Researcher: The target is Enhancer of rudimentary from Mucoromycotina, possibly a single domain of it: MSFHTILLVQPTNGANRTYSDFETIAATLDHVASLFEQKLQRENPRSGQIQYRAEDLFRFIDSYKEFVALVFDQTTQAYLPRDKEWIKDRLLAHFSQQNSAPSKHHNQSQQRQQQNNRSQSGRRW

The starting binder is a nanobody of 119 residues: EVQLLESGGGEVQPGGSLRLSCAASGFTYDDIAMSWYRQAPGKQREWVSVIPDDPFTFYAESVKGRFTISRDNAKNTLYLQMSSLRAEDTAVYYCAKITREDGKYYFYWGQGTLVTVKP

Structure prediction before any mutation:
Amino acid sequence: MSFHTILLVQPTNGANRTYSDFETIAATLDHVASLFEQKLQRENPRSGQIQYRAEDLFRFIDSYKEFVALVFDQTTQAYLPRDKEWIKDRLLAHFSQQNSAPSKHHNQSQQRQQQNNRSQSGRRW
Amino acid sequence: EVQLLESGGGEVQPGGSLRLSCAASGFTYDDIAMSWYRQAPGKQREWVSVIPDDPFTFYAESVKGRFTISRDNAKNTLYLQMSSLRAEDTAVYYCAKITREDGKYYFYWGQGTLVTVKP
Repeated sequence: MSFHTILLVQPTNGANRTYSDFETIAATLDHVASLFEQKLQRENPRSGQIQYRAEDLFRFIDSYKEFVALVFDQTTQAYLPRDKEWIKDRLLAHFSQQNSAPSKHHNQSQQRQQQNNRSQSGRRW
Repeated sequence: EVQLLESGGGEVQPGGSLRLSCAASGFTYDDIAMSWYRQAPGKQREWVSVIPDDPFTFYAESVKGRFTISRDNAKNTLYLQMSSLRAEDTAVYYCAKITREDGKYYFYWGQGTLVTVKP
């Protein structure tokens, strides 16, 4: 498991911490975007497509009390805590790279994205 | 400052069991995760197990099914129950803790406890 990642998130409004794990950093980043996209879909339930800028996702992350990735590091052989700023930097790089492929790299249970919208066209990276 | 003190190491025969403990002391703001690591003579330190919170536990492939990590938050103590021990489990075992303090993350190490598996 070269980059096994444990994502810990906690909203400011008193909700409990939640934990998820992923085999790769890429899968983790897809899940982070999916959390925001689910929020937007709940707020716009009749919309078939969601558009947002990177700064919108970053504000969503900043709104959390805790938002940390424990990423396994091969050099130190330890899980290293990666903060919100690290996650934002990796998100920007990750979605810029996705322009070369149409696939979705989100958590598949949360990636039942709109069948009529198979691209990440709503993400402005 | 957080201090971590491991105990419970010792000599055991192959197939045997040991329970390691790690007492955490000192004040911390927020507990992110606790972990066990080990270092065999002449080898690089390696991860064994991590517990961010019960029941979320993760294990290195080499110890899955034989080792169980747990914690008692009331006692501020981390445990590692080791069973079906093998010669390759011989190592110094280290407790580690990740905290968030004043918006920053810190990583603390214990001093280690020696586990020797001998024929």

Where do they meet?

Modeller: Mostly on the target's strands, where I6, Y19, V68, L70, F72, Y79 and P81 offer hydrophobic surface alongside acidic D21 and E66. Target loops add H4, R17 and D83. The binder uses all three CDR loops and some framework. Numbering is sequential along each chain, with no antibody scheme. Every structure and binding outcome here is computed rather than measured.

Researcher: In binder CDR1, D31 makes a backbone hydrogen bond to target R17, and I32 rests against target L70. So if I introduce D31Q+I32Y, does predicted binding go down?

Modeller: Yes, it drops sharply, and the candidate has no dependable docked arrangement. Tyrosine may be too bulky there, but the two edits' effects can't be separated.

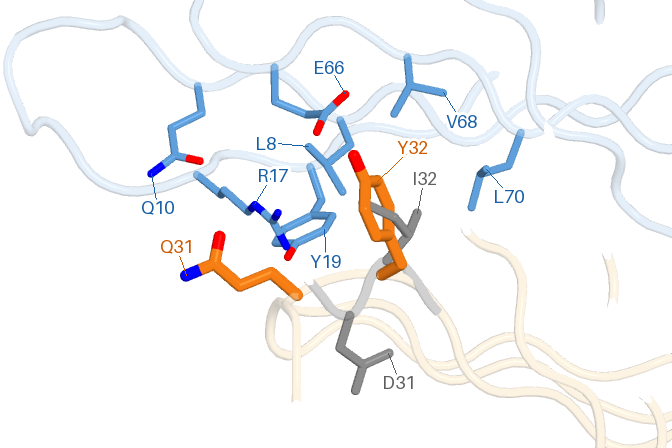
D31Q+I32Y laid onto the earlier pose near target R17, E66 and L70, with old side chains gray, new ones orange and target residues blue. Dashes in these pictures mark polar contacts in a single prediction; the text follows the consensus of the predictions, so the two can differ.

Researcher: Binder V50, in CDR2, touches target Y79. Does changing it together with D31, target R17's partner, as D31K+V50F strengthen binding?

Modeller: No, predicted binding gets weaker. K31 only grazes target R17, and F50 lies against target I6 and L70. Binder W47, F58 and F107 pick up contacts, while binder Y105 loses target D83. Lysine near arginine may be unfavorable, or the larger ring may shift the fit.

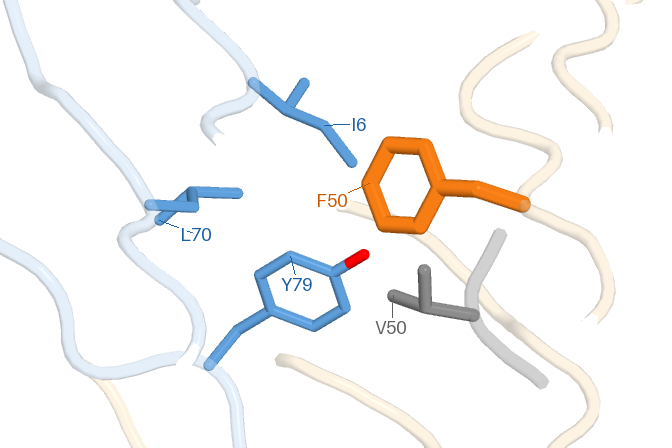
V50F beside target I6, L70 and Y79.

Researcher: Take binder I32 alone, against target L70. Which direction does affinity move with I32M?

Modeller: Far downward in the prediction, with no reliable placement on the target. Methionine is also hydrophobic, so I infer that isoleucine's compact, branched shape matters.

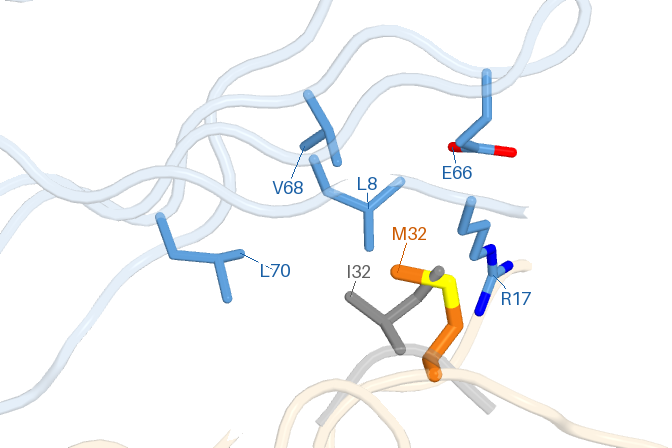
I32M near target L8, V68 and L70.

Researcher: In binder CDR2, F56 contacts target Y19, and F58 covers target H4, I6 and D21. Does F56Y+F58M reduce binding?

Modeller: Yes, it greatly reduces predicted binding, and the pose becomes too uncertain to read contacts from. Losing the flat ring at 58 could be responsible, as could adding a hydroxyl at 56.

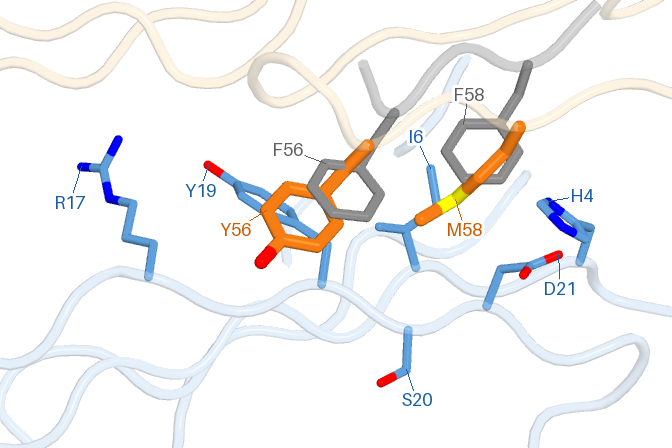
F56Y+F58M with target H4, I6, Y19 and D21.

Researcher: Binder P52, in CDR2, also touches target Y19, while binder I32 meets target L70. Does I32N+P52I compromise binding relative to the best design so far, still the starting one?

Modeller: Yes, it is predicted to compromise it severely, and no convincing complex emerges. Polar asparagine probably suits a leucine neighbor poorly, though the edit at 52 may contribute.

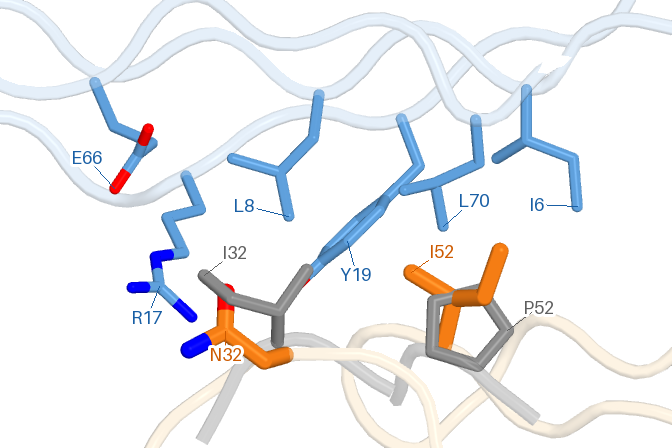
I32N+P52I laid onto the earlier pose, near target I6, Y19 and L70.

Researcher: D31E keeps the charge of the binder residue that has the backbone bond to target R17. Compare this candidate with the best design so far: which binds more tightly?

Modeller: The best design so far, by a wide predicted margin. The candidate can't be placed with confidence. A backbone contact doesn't explain such sensitivity to one extra methylene.

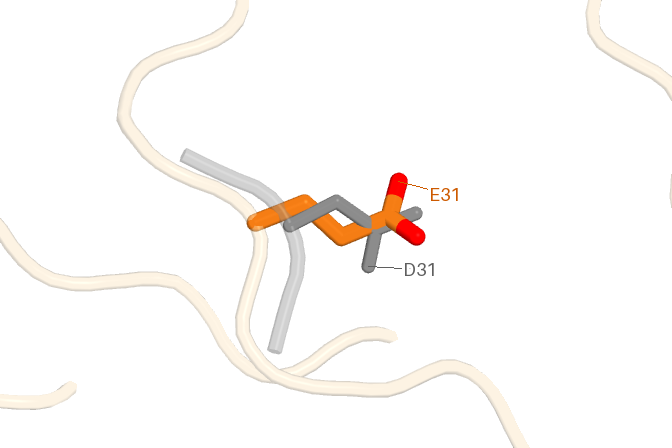
D31E, with no target residue close enough to be drawn.

Researcher: Binder F56 leans on target Y19. So if I introduce F56G, does binding go down?

Modeller: Yes, predicted binding drops steeply, leaving no trustworthy pose. Glycine removes the aromatic contact and makes the backbone more flexible, and either could unsettle CDR2.

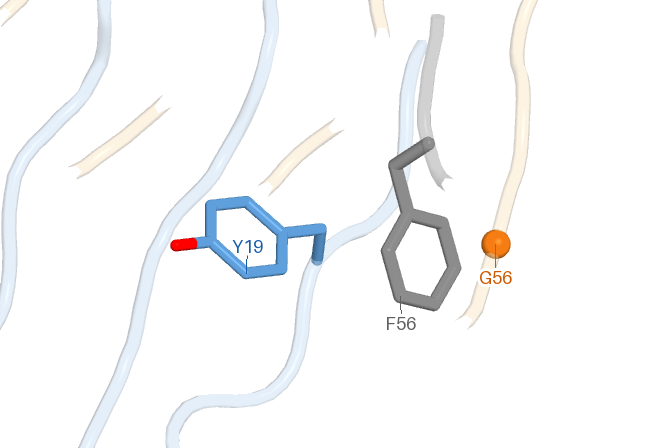
F56G beside target Y19.

Researcher: Binder P52 touches target Y19, and binder F58 lies over target H4, I6 and D21. Does P52L+F58Y strengthen binding?

Modeller: Yes, it strengthens predicted binding, and both edits are carried forward. L52 keeps target Y19 and also reaches target I6 and L70. Y58 retains the ring's contacts and adds a hydrogen bond to target D21. Leucine plausibly covers the hydrophobic surface more fully, while the hydroxyl suits a carboxylate, but this candidate alone can't divide the credit.

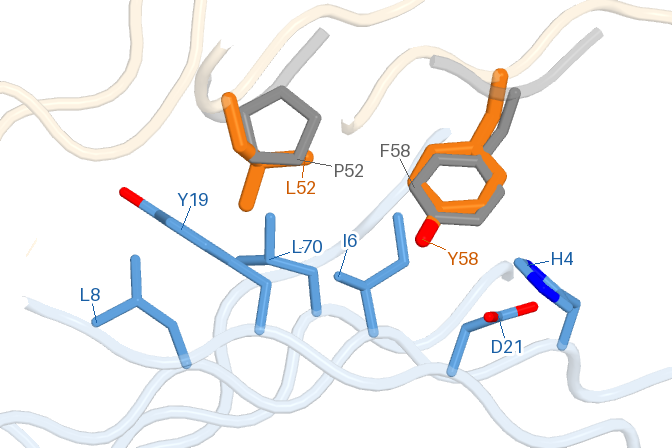
P52L+F58Y with target H4, I6, Y19, D21 and L70.

Researcher: In binder CDR3, R100 lies against target E66, forms a salt bridge with it and hydrogen-bonds to the backbone of target K65. Binder F107 now touches target P81. Which direction does affinity move with R100F+F107M?

Modeller: Downward, as modelled. F100 merely brushes target E66, M107 hardly reaches target A78 and Y79, and binder Y105 loses its packing against E66. The missing charge pair is a likely cost, though neither edit is isolated.

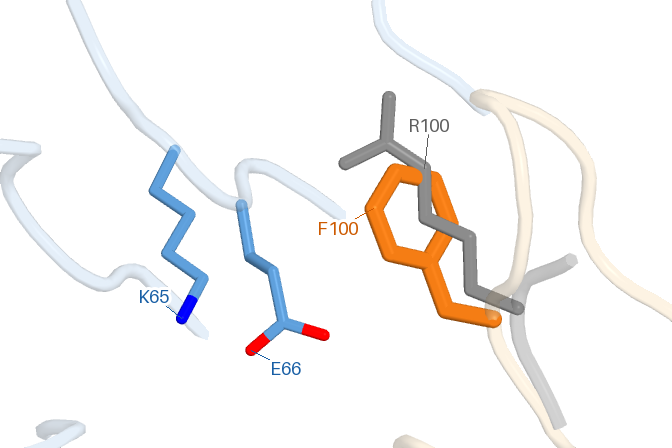
R100F beside target K65 and E66.

Researcher: Binder Y105, in CDR3, hydrogen-bonds to target E66 and nestles against target E66, V68, P81 and D83. Does Y105E reduce binding?

Modeller: Yes, it reduces predicted binding heavily. E105 keeps only the packing with target P81 and brings a negative charge near target D83. Lost ring contacts and repulsion probably both hurt.

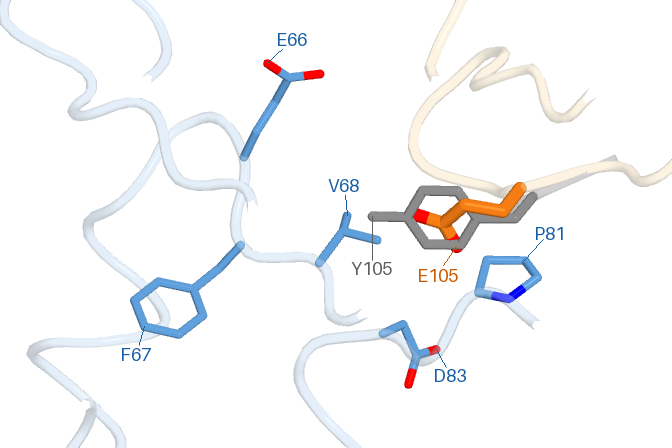
Y105E among target E66, V68, P81 and D83.

Researcher: Y105W keeps an aromatic binder residue where tyrosine meets those same target neighbors. Does it compromise binding relative to the best design so far?

Modeller: Yes, badly in the prediction, with no well-defined bound position. A ring alone seems insufficient, so the site may need tyrosine's size and hydroxyl.

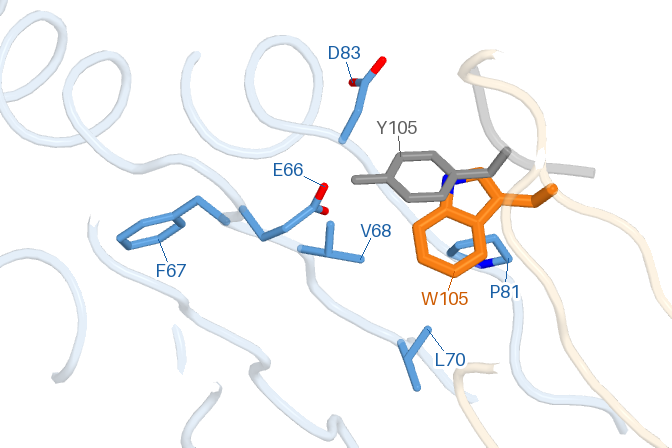
Y105W near target E66, V68, L70, P81 and D83.

Researcher: F107R changes only the binder's CDR3 ring that rests on target P81. Between this candidate and the best design so far, which binds more tightly?

Modeller: The F107R candidate is predicted to, so it becomes the best design so far. R107 trades that packing for a hydrogen bond to the backbone of target Y79. Arginine's long side chain ends in hydrogen-bond donors, which probably suit an available carbonyl on that strand. Neither phenylalanine nor methionine offers that.

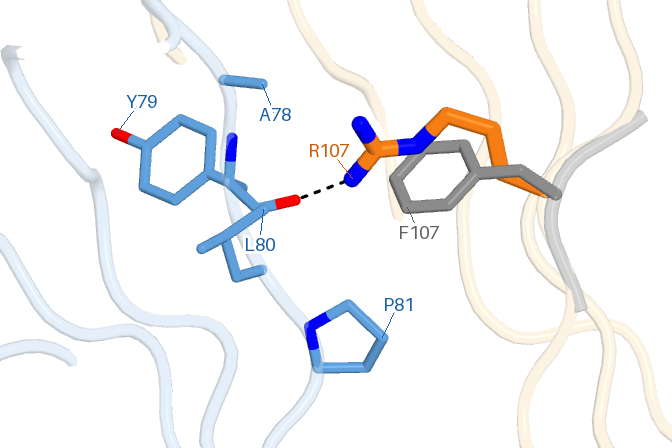
F107R alongside target A78, Y79, L80 and P81.

Researcher: In this design, binder Y58 contacts target H4, I6 and D21, without the hydrogen bond showing. So if I introduce the reversal Y58F, does binding go down?

Modeller: No, predicted binding holds about steady, and Y58 stays. F58 touches the same residues, and binder F56 gains target S20. The hydroxyl looks dispensable, which suggests that P52L supplies most of the earlier gain.

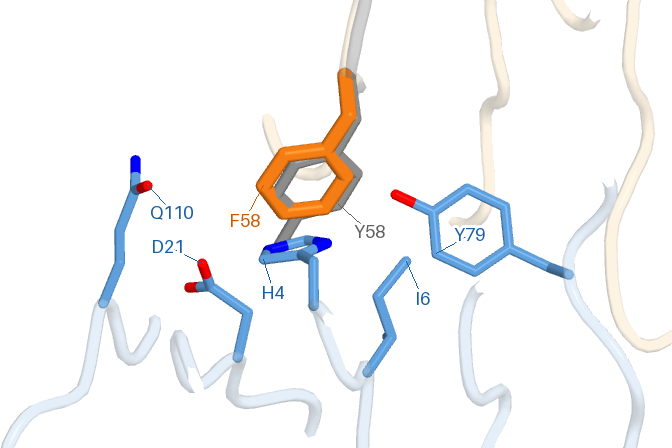
Y58F with target H4, I6 and D21.

Researcher: Binder D30, in CDR1, has a salt bridge with target R17 in the starting design, but now just sits near the like charge of target E66. Binder T99, in CDR3, has no lasting contact. Does D30S+T99V strengthen binding?

Modeller: Yes, computed binding strengthens, and both edits are kept. S30 hydrogen-bonds to target R17, while V99 still lacks a steady partner. Binder L52 gains target L8, and binder R100 loses its bond to the backbone of target K65. Relief of repulsion is plausible, but valine could also help by shaping CDR3.

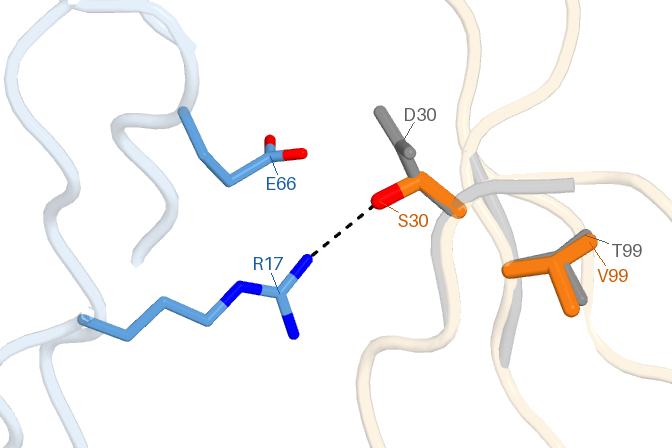
D30S+T99V with target R17 and E66, the old binder laid onto the new pose.

Researcher: Binder Y106, in CDR3, doesn't consistently touch the target. Which direction does affinity move with Y106P?

Modeller: Nowhere much; predicted affinity stays put, and the edit isn't adopted. Proline makes no regular contact either, so this side chain apparently matters little to the interface.

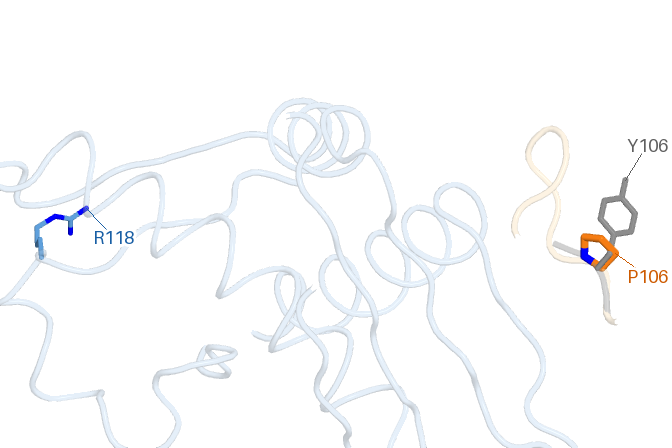
Y106P shown with target R118.

Researcher: Binder A33, in CDR1, just skims target L70, and binder Y108, in CDR3, has no stable contact. Does A33Y+Y108F reduce binding?

Modeller: Yes, the predicted reduction is large. Y33 meets target L70 and Y79 and hydrogen-bonds to the latter's backbone, while F108 remains unengaged. Binder D53 gains a salt bridge with target R17. However, binder L52, I98 and R100 lose packing with target L8, P81 and E66, respectively. Bulk at 33 may disturb the wider fit, although an effect from 108 can't be excluded.

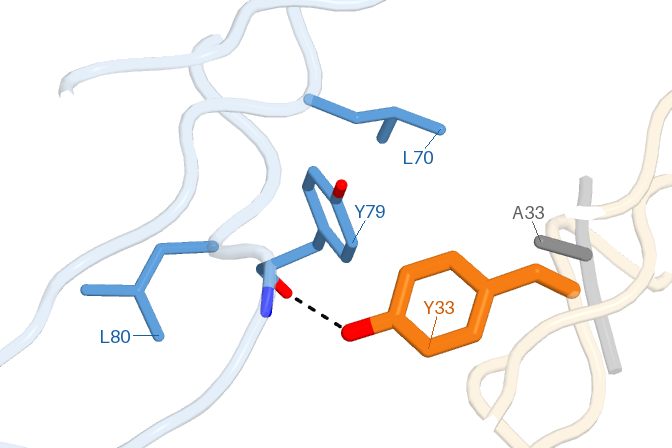
A33Y beside target L70, Y79 and L80.

Researcher: Binder L52 now sits against target I6, L8 and Y19. Does L52Y compromise binding relative to the best design so far?

Modeller: Yes, predicted binding suffers greatly, and no credible pose remains. Tyrosine is probably too large or too polar for the space leucine occupies.

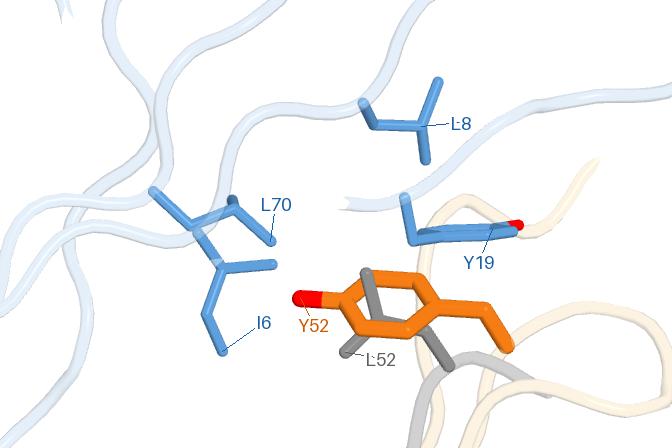
L52Y among target I6, L8, Y19 and L70.

Researcher: Which design comes out best overall?

Modeller: The one carrying D30S+P52L+F58Y+T99V+F107R. It is predicted to bind far better than the start, with a confidently modelled interface. Its sequence is: EVQLLESGGGEVQPGGSLRLSCAASGFTYSDIAMSWYRQAPGKQREWVSVILDDPFTYYAESVKGRFTISRDNAKNTLYLQMSSLRAEDTAVYYCAKIVREDGKYYRYWGQGTLVTVKP

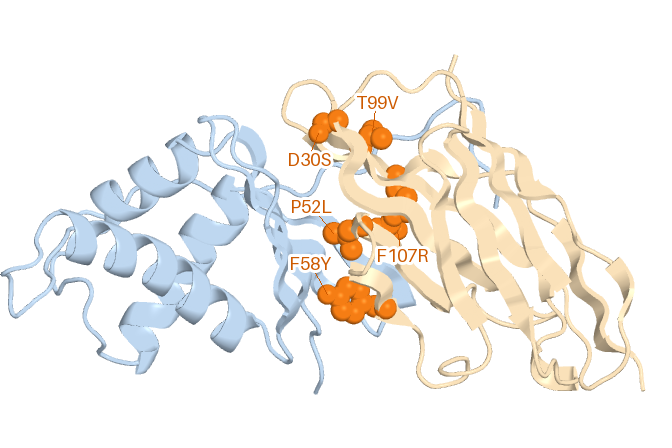
The whole final complex, target pale blue and binder pale orange, with side chains that differ from the start as orange spheres.

Researcher: What does this target want from a binder?

Modeller: The predictions favor closely fitted hydrophobic cover of its strands. In binder CDR2, that means leucine at 52 against target I6, L8 and Y19, phenylalanine at 56 on target Y19, and phenylalanine or tyrosine at 58 over target H4, I6 and D21. Binder I32 covers target L70, while binder Y37, W47, V50 and I98 cover target F72, A78, Y79 and P81 between them.

Around that surface, they favor matched polar groups: binder R100 and Y105 facing target E66, binder R107 bonding to the backbone of target Y79, and binder S30 and D31 at target R17, although serine's benefit appears only together with T99V.

They argue against acid at binder position 105, bigger rings at 52 or 105 and possibly bulk at 33, and against stripping the ring from 56. Even the mild-looking D31E and I32M are predicted to be costly, so the original residues are favored there.